A nanobody against a GIY-YIG domain-containing protein

A histidine on a helix near the C-terminus marked this site on a GIY-YIG domain-containing protein, offering a ring that could both pack and hydrogen-bond. The site continued across neighbouring strands and loops.

Target sequence: MPEKENGIVVYMLQCIDGTLYTGWTNHLEKRLAAHNAGRGAKYTRSRRPVHLVYQEAQPDRSAALRREAEIKRLTRLQKLALIHGRPLD

Starting nanobody: QVQLQESGGGLVQAGGSLRLSCAASGTTIENYIMGWYRQAPGKQREWVAGILLYGITHYADFVKGRFTISRDNAKNTVFLQMNSLKPEDTAVYYCNRGPAGIGGGDGPWGKGTQVTVSS

Co-folded model of the target and the binder:
């Protein structure tokens, strides 16, 4: 059961240049719309349109921040592995 | 309802080539990540190749430049060109929309297409 207004997620976007952006939010639909409207982040503003390619639920903001940091430290290949559901090394 | 149908498999000698196709229905593939997977008897299904939006591709290490994933959005079809085939490539090959993070892959897996590489 999706809980968009209460749902805390860590997510990745694919930008038009092929790069991957990692973030977290408690309102994914609104956040994605903001990114594509140019009101999301400086990084994605110049790289629109962006598309959601990964999300995972988190129990609270602290867990989301820790998981976001973990994902940001992954190599591009590891991020792609996550996106396609294969085990990380 | 999303359905994916794989085709193009067959029996080929080592060193040969095959081109697999994955026709989608119930969805357009244009705005989705797509992947190819394979499963040999008694083994778990493993990821082979993926294609993101804007033509960005990536491959499992064992591919070593031998396979190329592509898509034709007008035909709503994903392809896997397999060259320099080896006996260890023998498996049933499946396509799917990317499984993680976006609703888990859409729909059930198809029947797949058998690739058999003889020495």
């Amino acid at each position: 059961m999706p809980e968009k207004e209460n749902g805390i997620v860590v997510y990745m976007l694919q930008c038009i240049d092929g790069t991957l952006y990692t973030g977290w939010t408690n309102h994914l639909e609104k956040r994605l719309a903001a990114h594509n409207a140019g009101r999301g982040a400086k990084y994605t503003r110049s790289r629109r349109p962006v598309h959601l390619v990964y999300q995972e639920a988190q129990p609270d903001r602290s867990a989301a921040l820790r998981r976001e940091a973990e994902i940001k430290r992954l190599t591009r290949l590891q991020k792609l592995a996550l996106i396609h559901g294969r085990p990380l090394d | 309802q999303v359905q994916l149908q794989e085709s193009g498999g067959g029996l080929v000698q080592a060193g040969g080539s095959l081109r697999l196709s994955c026709a989608a229905s119930g969805t357009t593939i244009e705005n989705y990540i797509m992947g190819w997977y394979r499963q040999a008897p008694g083994k778990q299904r493993e990821w082979v190749a993926g294609i993101l939006l804007y033509g960005i591709t990536h491959y499992a290490d064992f591919v070593k430049g031998r396979f190329t994933i592509s898509r034709d959005n007008a035909k709503n079809t994903v392809f896997l060109q397999m060259n320099s085939l080896k006996p260890e490539d023998t498996a049933v090959y499946y396509c799917n929309r990317g499984p993680a993070g976006i609703g888990g892959g859409d729909g059930p897996w198809g029947k797949g297409t058998q690739v058999t590489v003889s020495s």

All structures were computed models of the two proteins together, and every binding outcome was a prediction drawn from them. Numbering runs sequentially along each chain, without an antibody scheme.

That histidine, target H84, initially met binder I33, W47, H58 and P99, while the binder's CDR2 loop lay against target Q14, I16 and H51. Each candidate was compared with the parent sequence, the best design up to that point.

1. P99Y ranked worse. Binder P99, in CDR3, had packed against target H84, and the tyrosine variant could not be placed with confidence. The larger ring may have been hard to accommodate beside the helix.

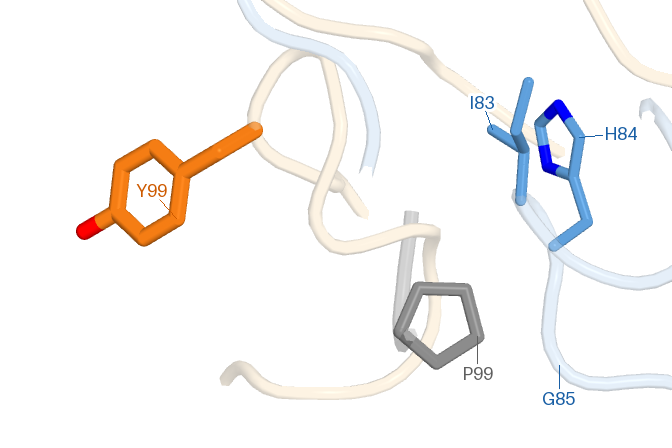
P99Y overlaid on the parent's pose near target I83, H84 and G85, with the old side chain gray, the new one orange and target residues blue. Only one of the repeated predictions is pictured each time, with dashes for its possible hydrogen bonds; the text goes by what most predictions agree on, which may be fewer bonds.

2. A100V left predicted affinity about unchanged, and the parent sequence stayed. The CDR3 alanine had only grazed target V53 and Y54. The valine's placement was uncertain, so the contacts did not explain why it was tolerated.

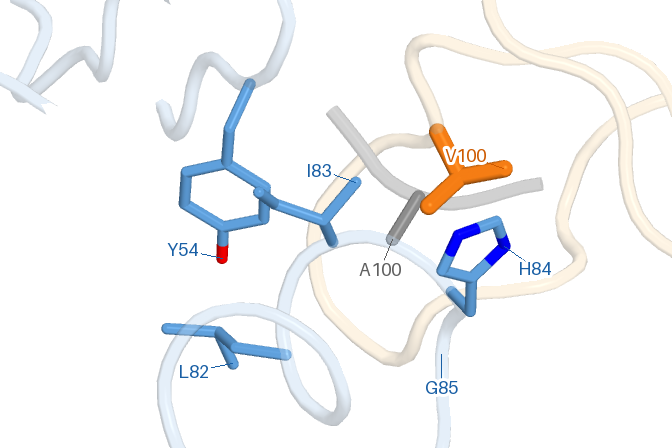
A100V near target Y54, I83 and H84.

3. G50A + L52F + L53I was predicted to weaken binding. In CDR2, binder G50 had brushed target H84, L52 had packed against Q14 and L80, and L53 had met H51 while its backbone hydrogen-bonded to Q14. No reliable pose emerged. Added bulk or altered branching might have disturbed the loop, but no single mutation could be blamed.

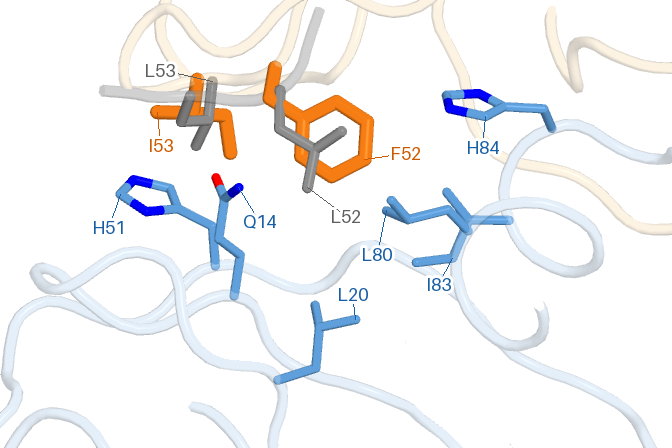
L52F and L53I near target Q14, H51, L80 and H84.

4. With L53F, predicted affinity rose. The phenylalanine kept leucine's backbone hydrogen bond to target Q14 and its packing on H51, and added packing against Q14 and V53. A broad, flat ring probably covered these strand residues more fully. This candidate became the parent sequence.

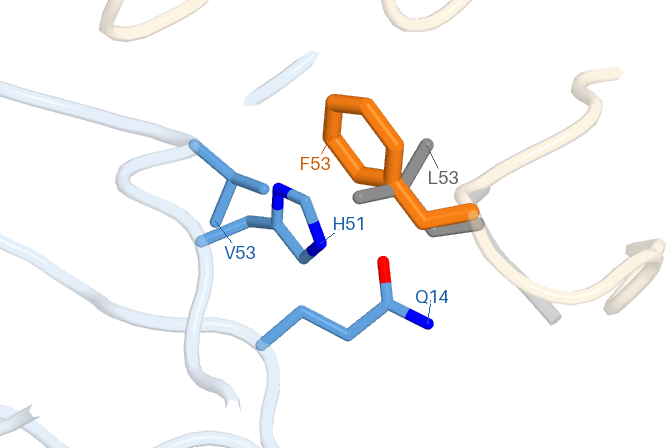
L53F beside target Q14, H51 and V53.

5. G50E + L52M + G101K ranked far worse. Binder L52 had rested on target Q14, while G50 lightly touched target H84 and G101 skimmed target L52 and V53. The variant had no dependable pose. Long, charged side chains may not have fitted where the glycines lay, although the methionine could also have contributed.

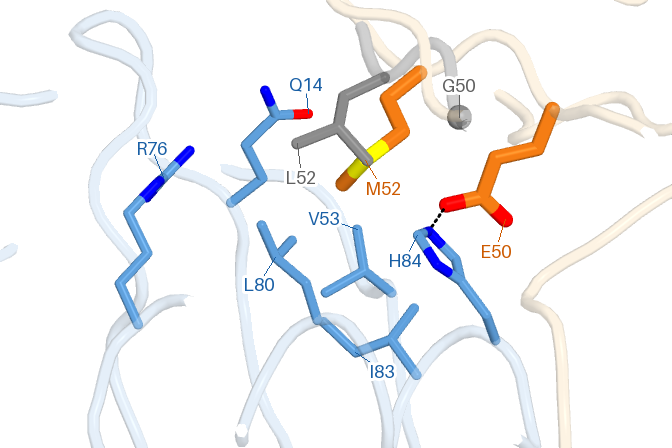
L52M and G50E near target Q14, L80 and H84.

6. H58M was predicted to impair binding. The CDR2 histidine had packed against target L80 and H84 and hydrogen-bonded to H84. Methionine kept only the L80 contact, suggesting that a hydrophobic chain could serve the leucine but could not replace a polar ring against the target histidine.

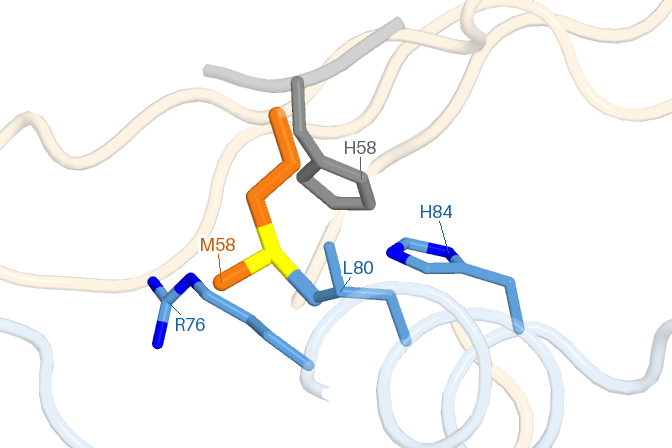
H58M beside target R76, L80 and H84.

7. Predicted affinity fell sharply with F53D + G98V. Binder F53 had covered target Q14, H51 and V53, whereas G98 in CDR3 had no stable contact. The new arrangement was unresolved. Aspartate would put a charge where a nonpolar ring had packed, and valine might restrict CDR3, but their effects were not separated.

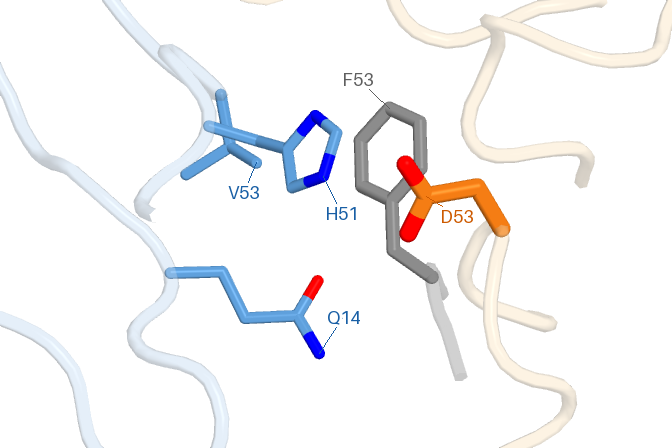
F53D overlaid on the parent's pose near target Q14, H51 and V53.

8. F53H + Y54P was predicted to weaken binding greatly. Both original rings had packed on target H51, with binder Y54 also hydrogen-bonding to it and touching I16. No convincing pose was found. Histidine made position 53 more polar, while proline removed the phenol and constrained the backbone; either could have mattered.

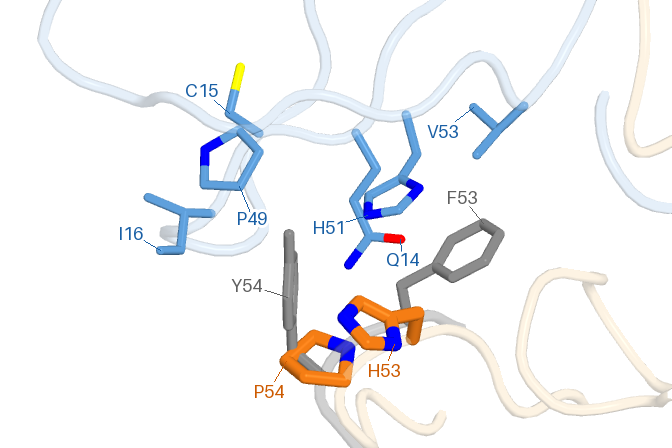
Y54P and F53H overlaid on the parent's pose near target Q14, I16, H51 and V53.

9. F53Y ranked about level with the parent sequence, which was retained. Tyrosine reproduced the backbone hydrogen bond to target Q14 and the packing on Q14, H51 and V53. The shared ring apparently did the work, with no evident gain from the hydroxyl.

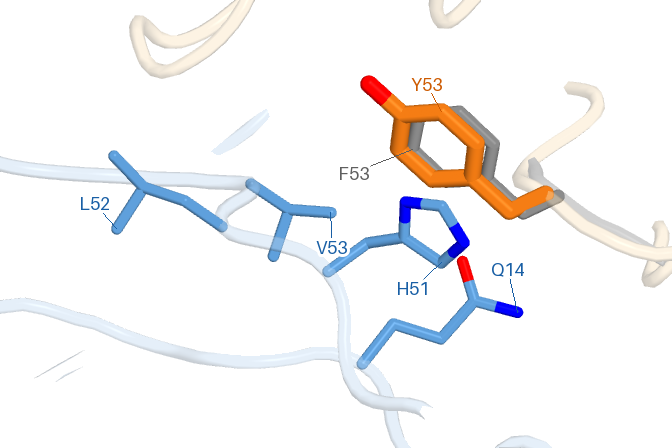
F53Y beside target Q14, H51 and V53.

10. G50D alone caused a large fall in predicted affinity. The glycine had made only glancing contact with target H84, and the aspartate variant lacked a trustworthy pose. Every candidate that put a side chain here had lost ground, consistent with a need for open space or glycine's backbone freedom.

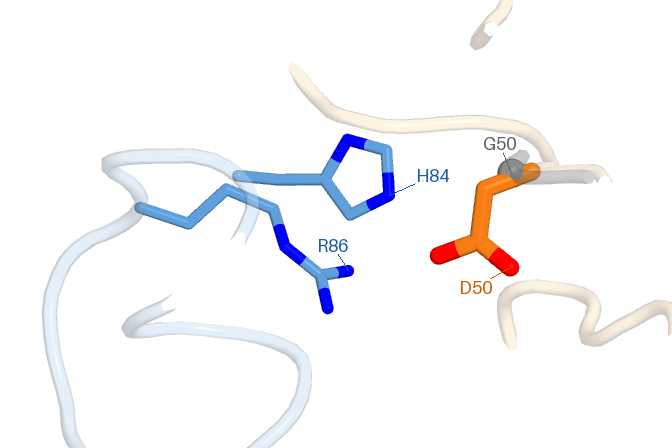
G50D near target H84 and R86.

11. Y54D ranked far below the parent sequence. Binder Y54 had packed on target I16 and H51 and hydrogen-bonded to H51. Aspartate could not be reliably positioned. Although it could accept hydrogen bonds, it probably lacked the reach and nonpolar surface that this patch required.

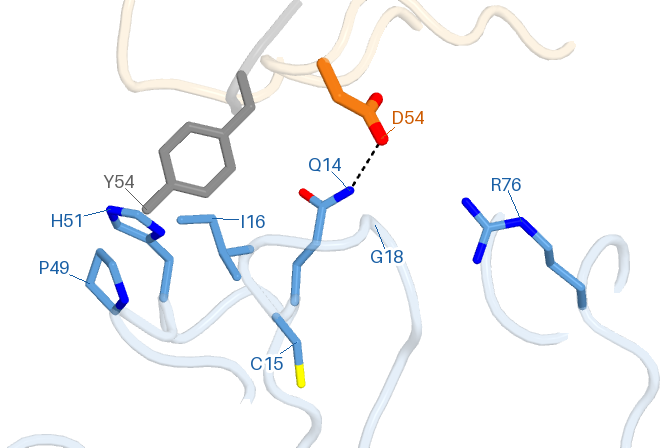
Y54D near target Q14, I16, P49 and H51.

12. I33P + I102R was predicted to strengthen binding. In CDR1, proline kept isoleucine's packing on target V53 and also reached I83, while binder Y54 gained contact with target C15. Neither residue at CDR3 position 102 made a lasting contact. The compact proline plausibly suited the hydrophobic patch between strand and helix, though its share was not isolated. Both mutations were carried forward.

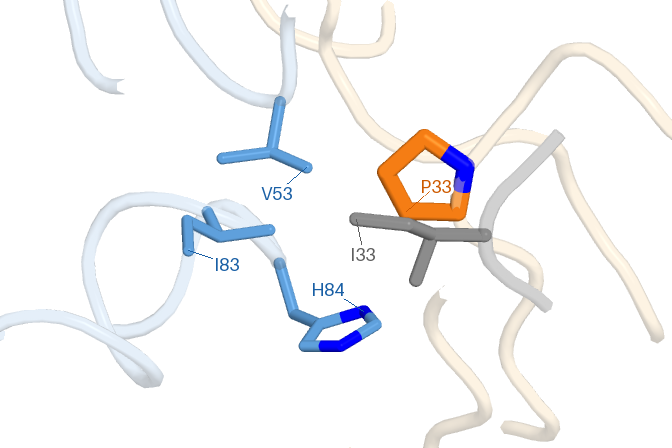
I33P beside target V53, I83 and H84.

13. Y54L was predicted to impair binding severely. In the new parent sequence, the tyrosine packed on target C15, I16 and H51 and hydrogen-bonded to H51 and the backbone of P49. Leucine yielded no clear pose, and its side chain could form neither bond. Hydrophobicity alone seemed insufficient.

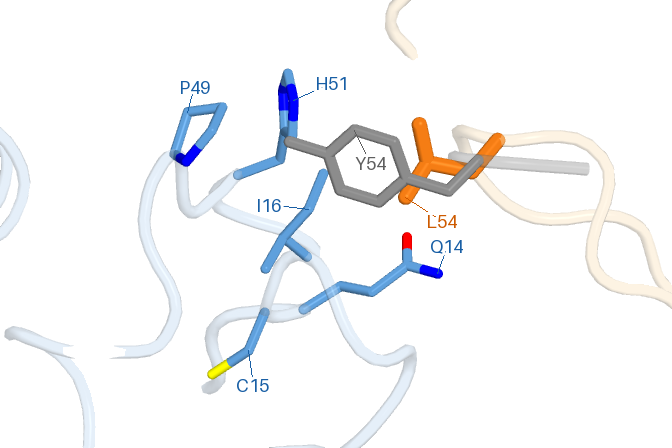
Y54L near target C15, I16, P49 and H51.

14. For F53M + Y54S + P99A, predicted affinity dropped steeply. The candidate removed both CDR2 rings from around target H51 and the proline from H84, and its pose was uncertain. Lost aromatic packing was a plausible cause, but the mutations could not be judged individually.

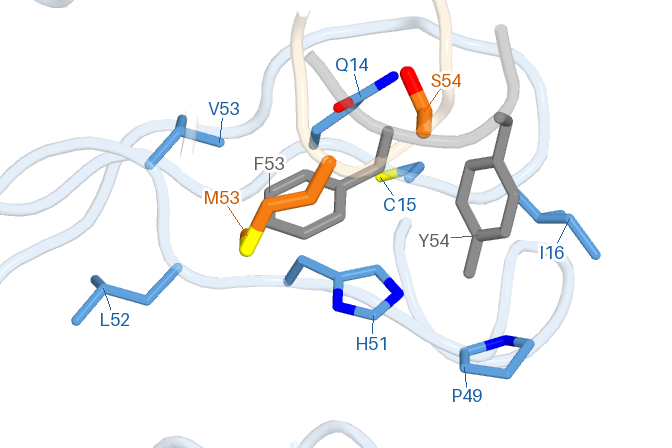
F53M and Y54S overlaid on the parent's pose near target Q14, I16, H51 and V53.

15. Y54T also ranked far worse, with no well-defined pose. Threonine offered a hydroxyl, but on a side chain probably too short to reach target P49 and H51 while covering C15 and I16. Together with the other replacements, this suggested that tyrosine's ring and distant hydroxyl worked as a unit.

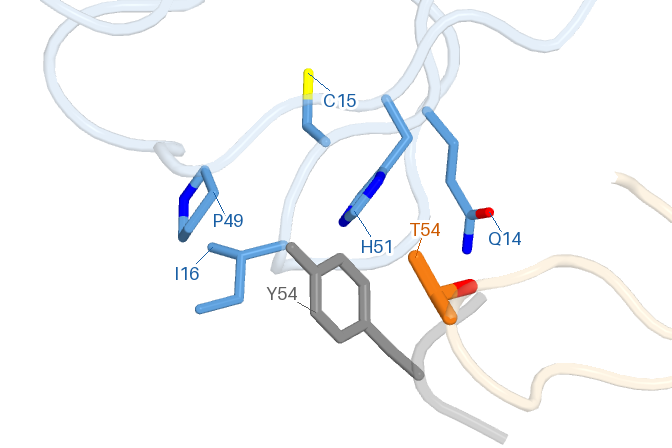
Y54T overlaid on the parent's pose near target C15, I16, P49 and H51.

16. I51K + G98D + P99K brought a large predicted loss of binding. Binder I51 and G98 had lain at the fringes of target H84 and I83, respectively, and P99 had packed on H84. The variant could not be placed securely. Charges near this largely uncharged helical patch may have been costly, as may losing a hydrophobic residue from CDR2.

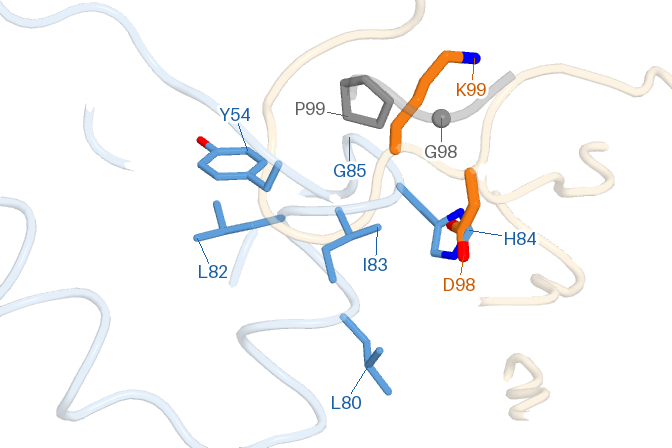
P99K and G98D overlaid on the parent's pose near target L80, I83 and H84.

17. G101E lowered predicted affinity. Like the glycine, glutamate only skimmed target Q55. Binder I56 gained packing on target G18, but binder P99 lost its contact with H84. The glutamate may have shifted CDR3 without finding a useful partner.

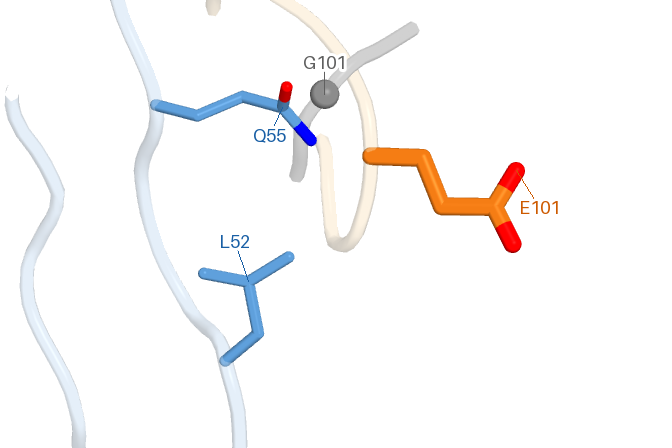
G101E near target L52 and Q55.

18. I56N + P99G + A100I ranked better. Binder I56 had only brushed target Q14, G18 and R76, whereas asparagine hydrogen-bonded to Q14. G99 exchanged proline's packing on H84 for backbone-to-backbone hydrogen bonds with target Q55 and I83, perhaps because glycine is flexible and has the amide hydrogen that proline lacks. I100, like alanine, remained peripheral. Binder Y54 gained packing and a backbone hydrogen bond with target Q14, while F53 lost its packing on Q14 and V53. The mutations were kept together, and none could be credited alone.

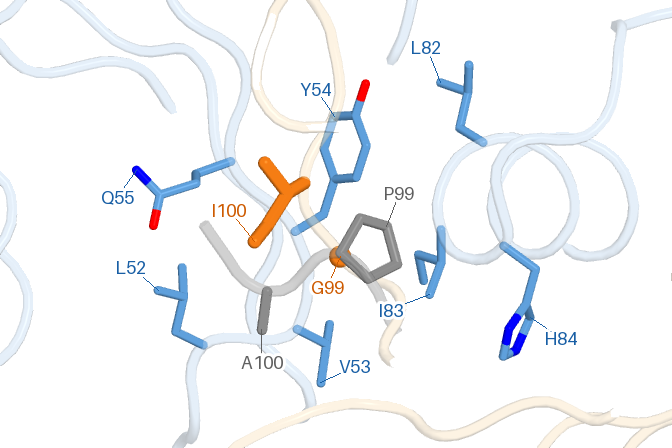
P99G and A100I near target V53, Y54, Q55, I83 and H84.

The best design overall carried I33P + L53F + I56N + P99G + A100I + I102R. It ranked far better than the starting nanobody, and its interface was predicted with moderate confidence.

Final nanobody: QVQLQESGGGLVQAGGSLRLSCAASGTTIENYPMGWYRQAPGKQREWVAGILFYGNTHYADFVKGRFTISRDNAKNTVFLQMNSLKPEDTAVYYCNRGGIGRGGGDGPWGKGTQVTVSS

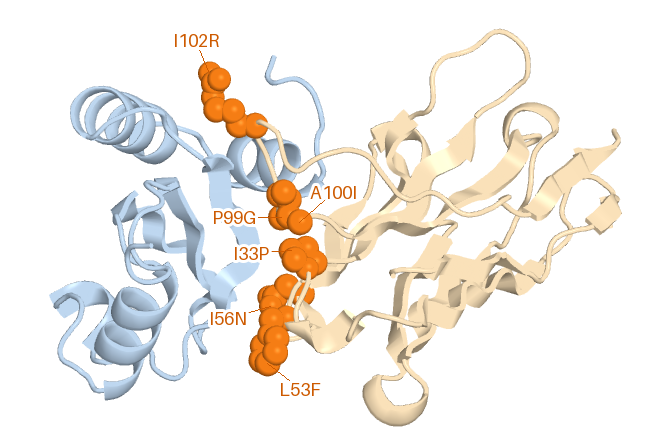
The whole final complex, with the target pale blue, the binder pale orange and side chains that differ from the start as orange spheres.

Around target Q14 and H51, the predictions favored neighbouring aromatic residues in CDR2: phenylalanine or tyrosine at binder position 53, and tyrosine at 54, where it combined packing with hydrogen bonds to H51 and the P49 backbone. Binder L52 bridged target Q14 and L80, and N56 gave Q14 a polar partner.

At target H84, they favored the polar ring of binder H58. In the final model, framework W47 packed on H84 and R86, framework Y37 hydrogen-bonded to the H84 backbone, and compact P33 covered target V53 and I83. CDR3 contributed backbone hydrogen bonds through G99 and G101, and R102 now formed a salt bridge with target E56, although P33, N56, G99 and R102 were never tested singly.

The predictions argued against replacing binder Y54 with smaller, nonaromatic residues, exchanging H58 for methionine, putting tyrosine at 99, or introducing acidic side chains at G50 and G101.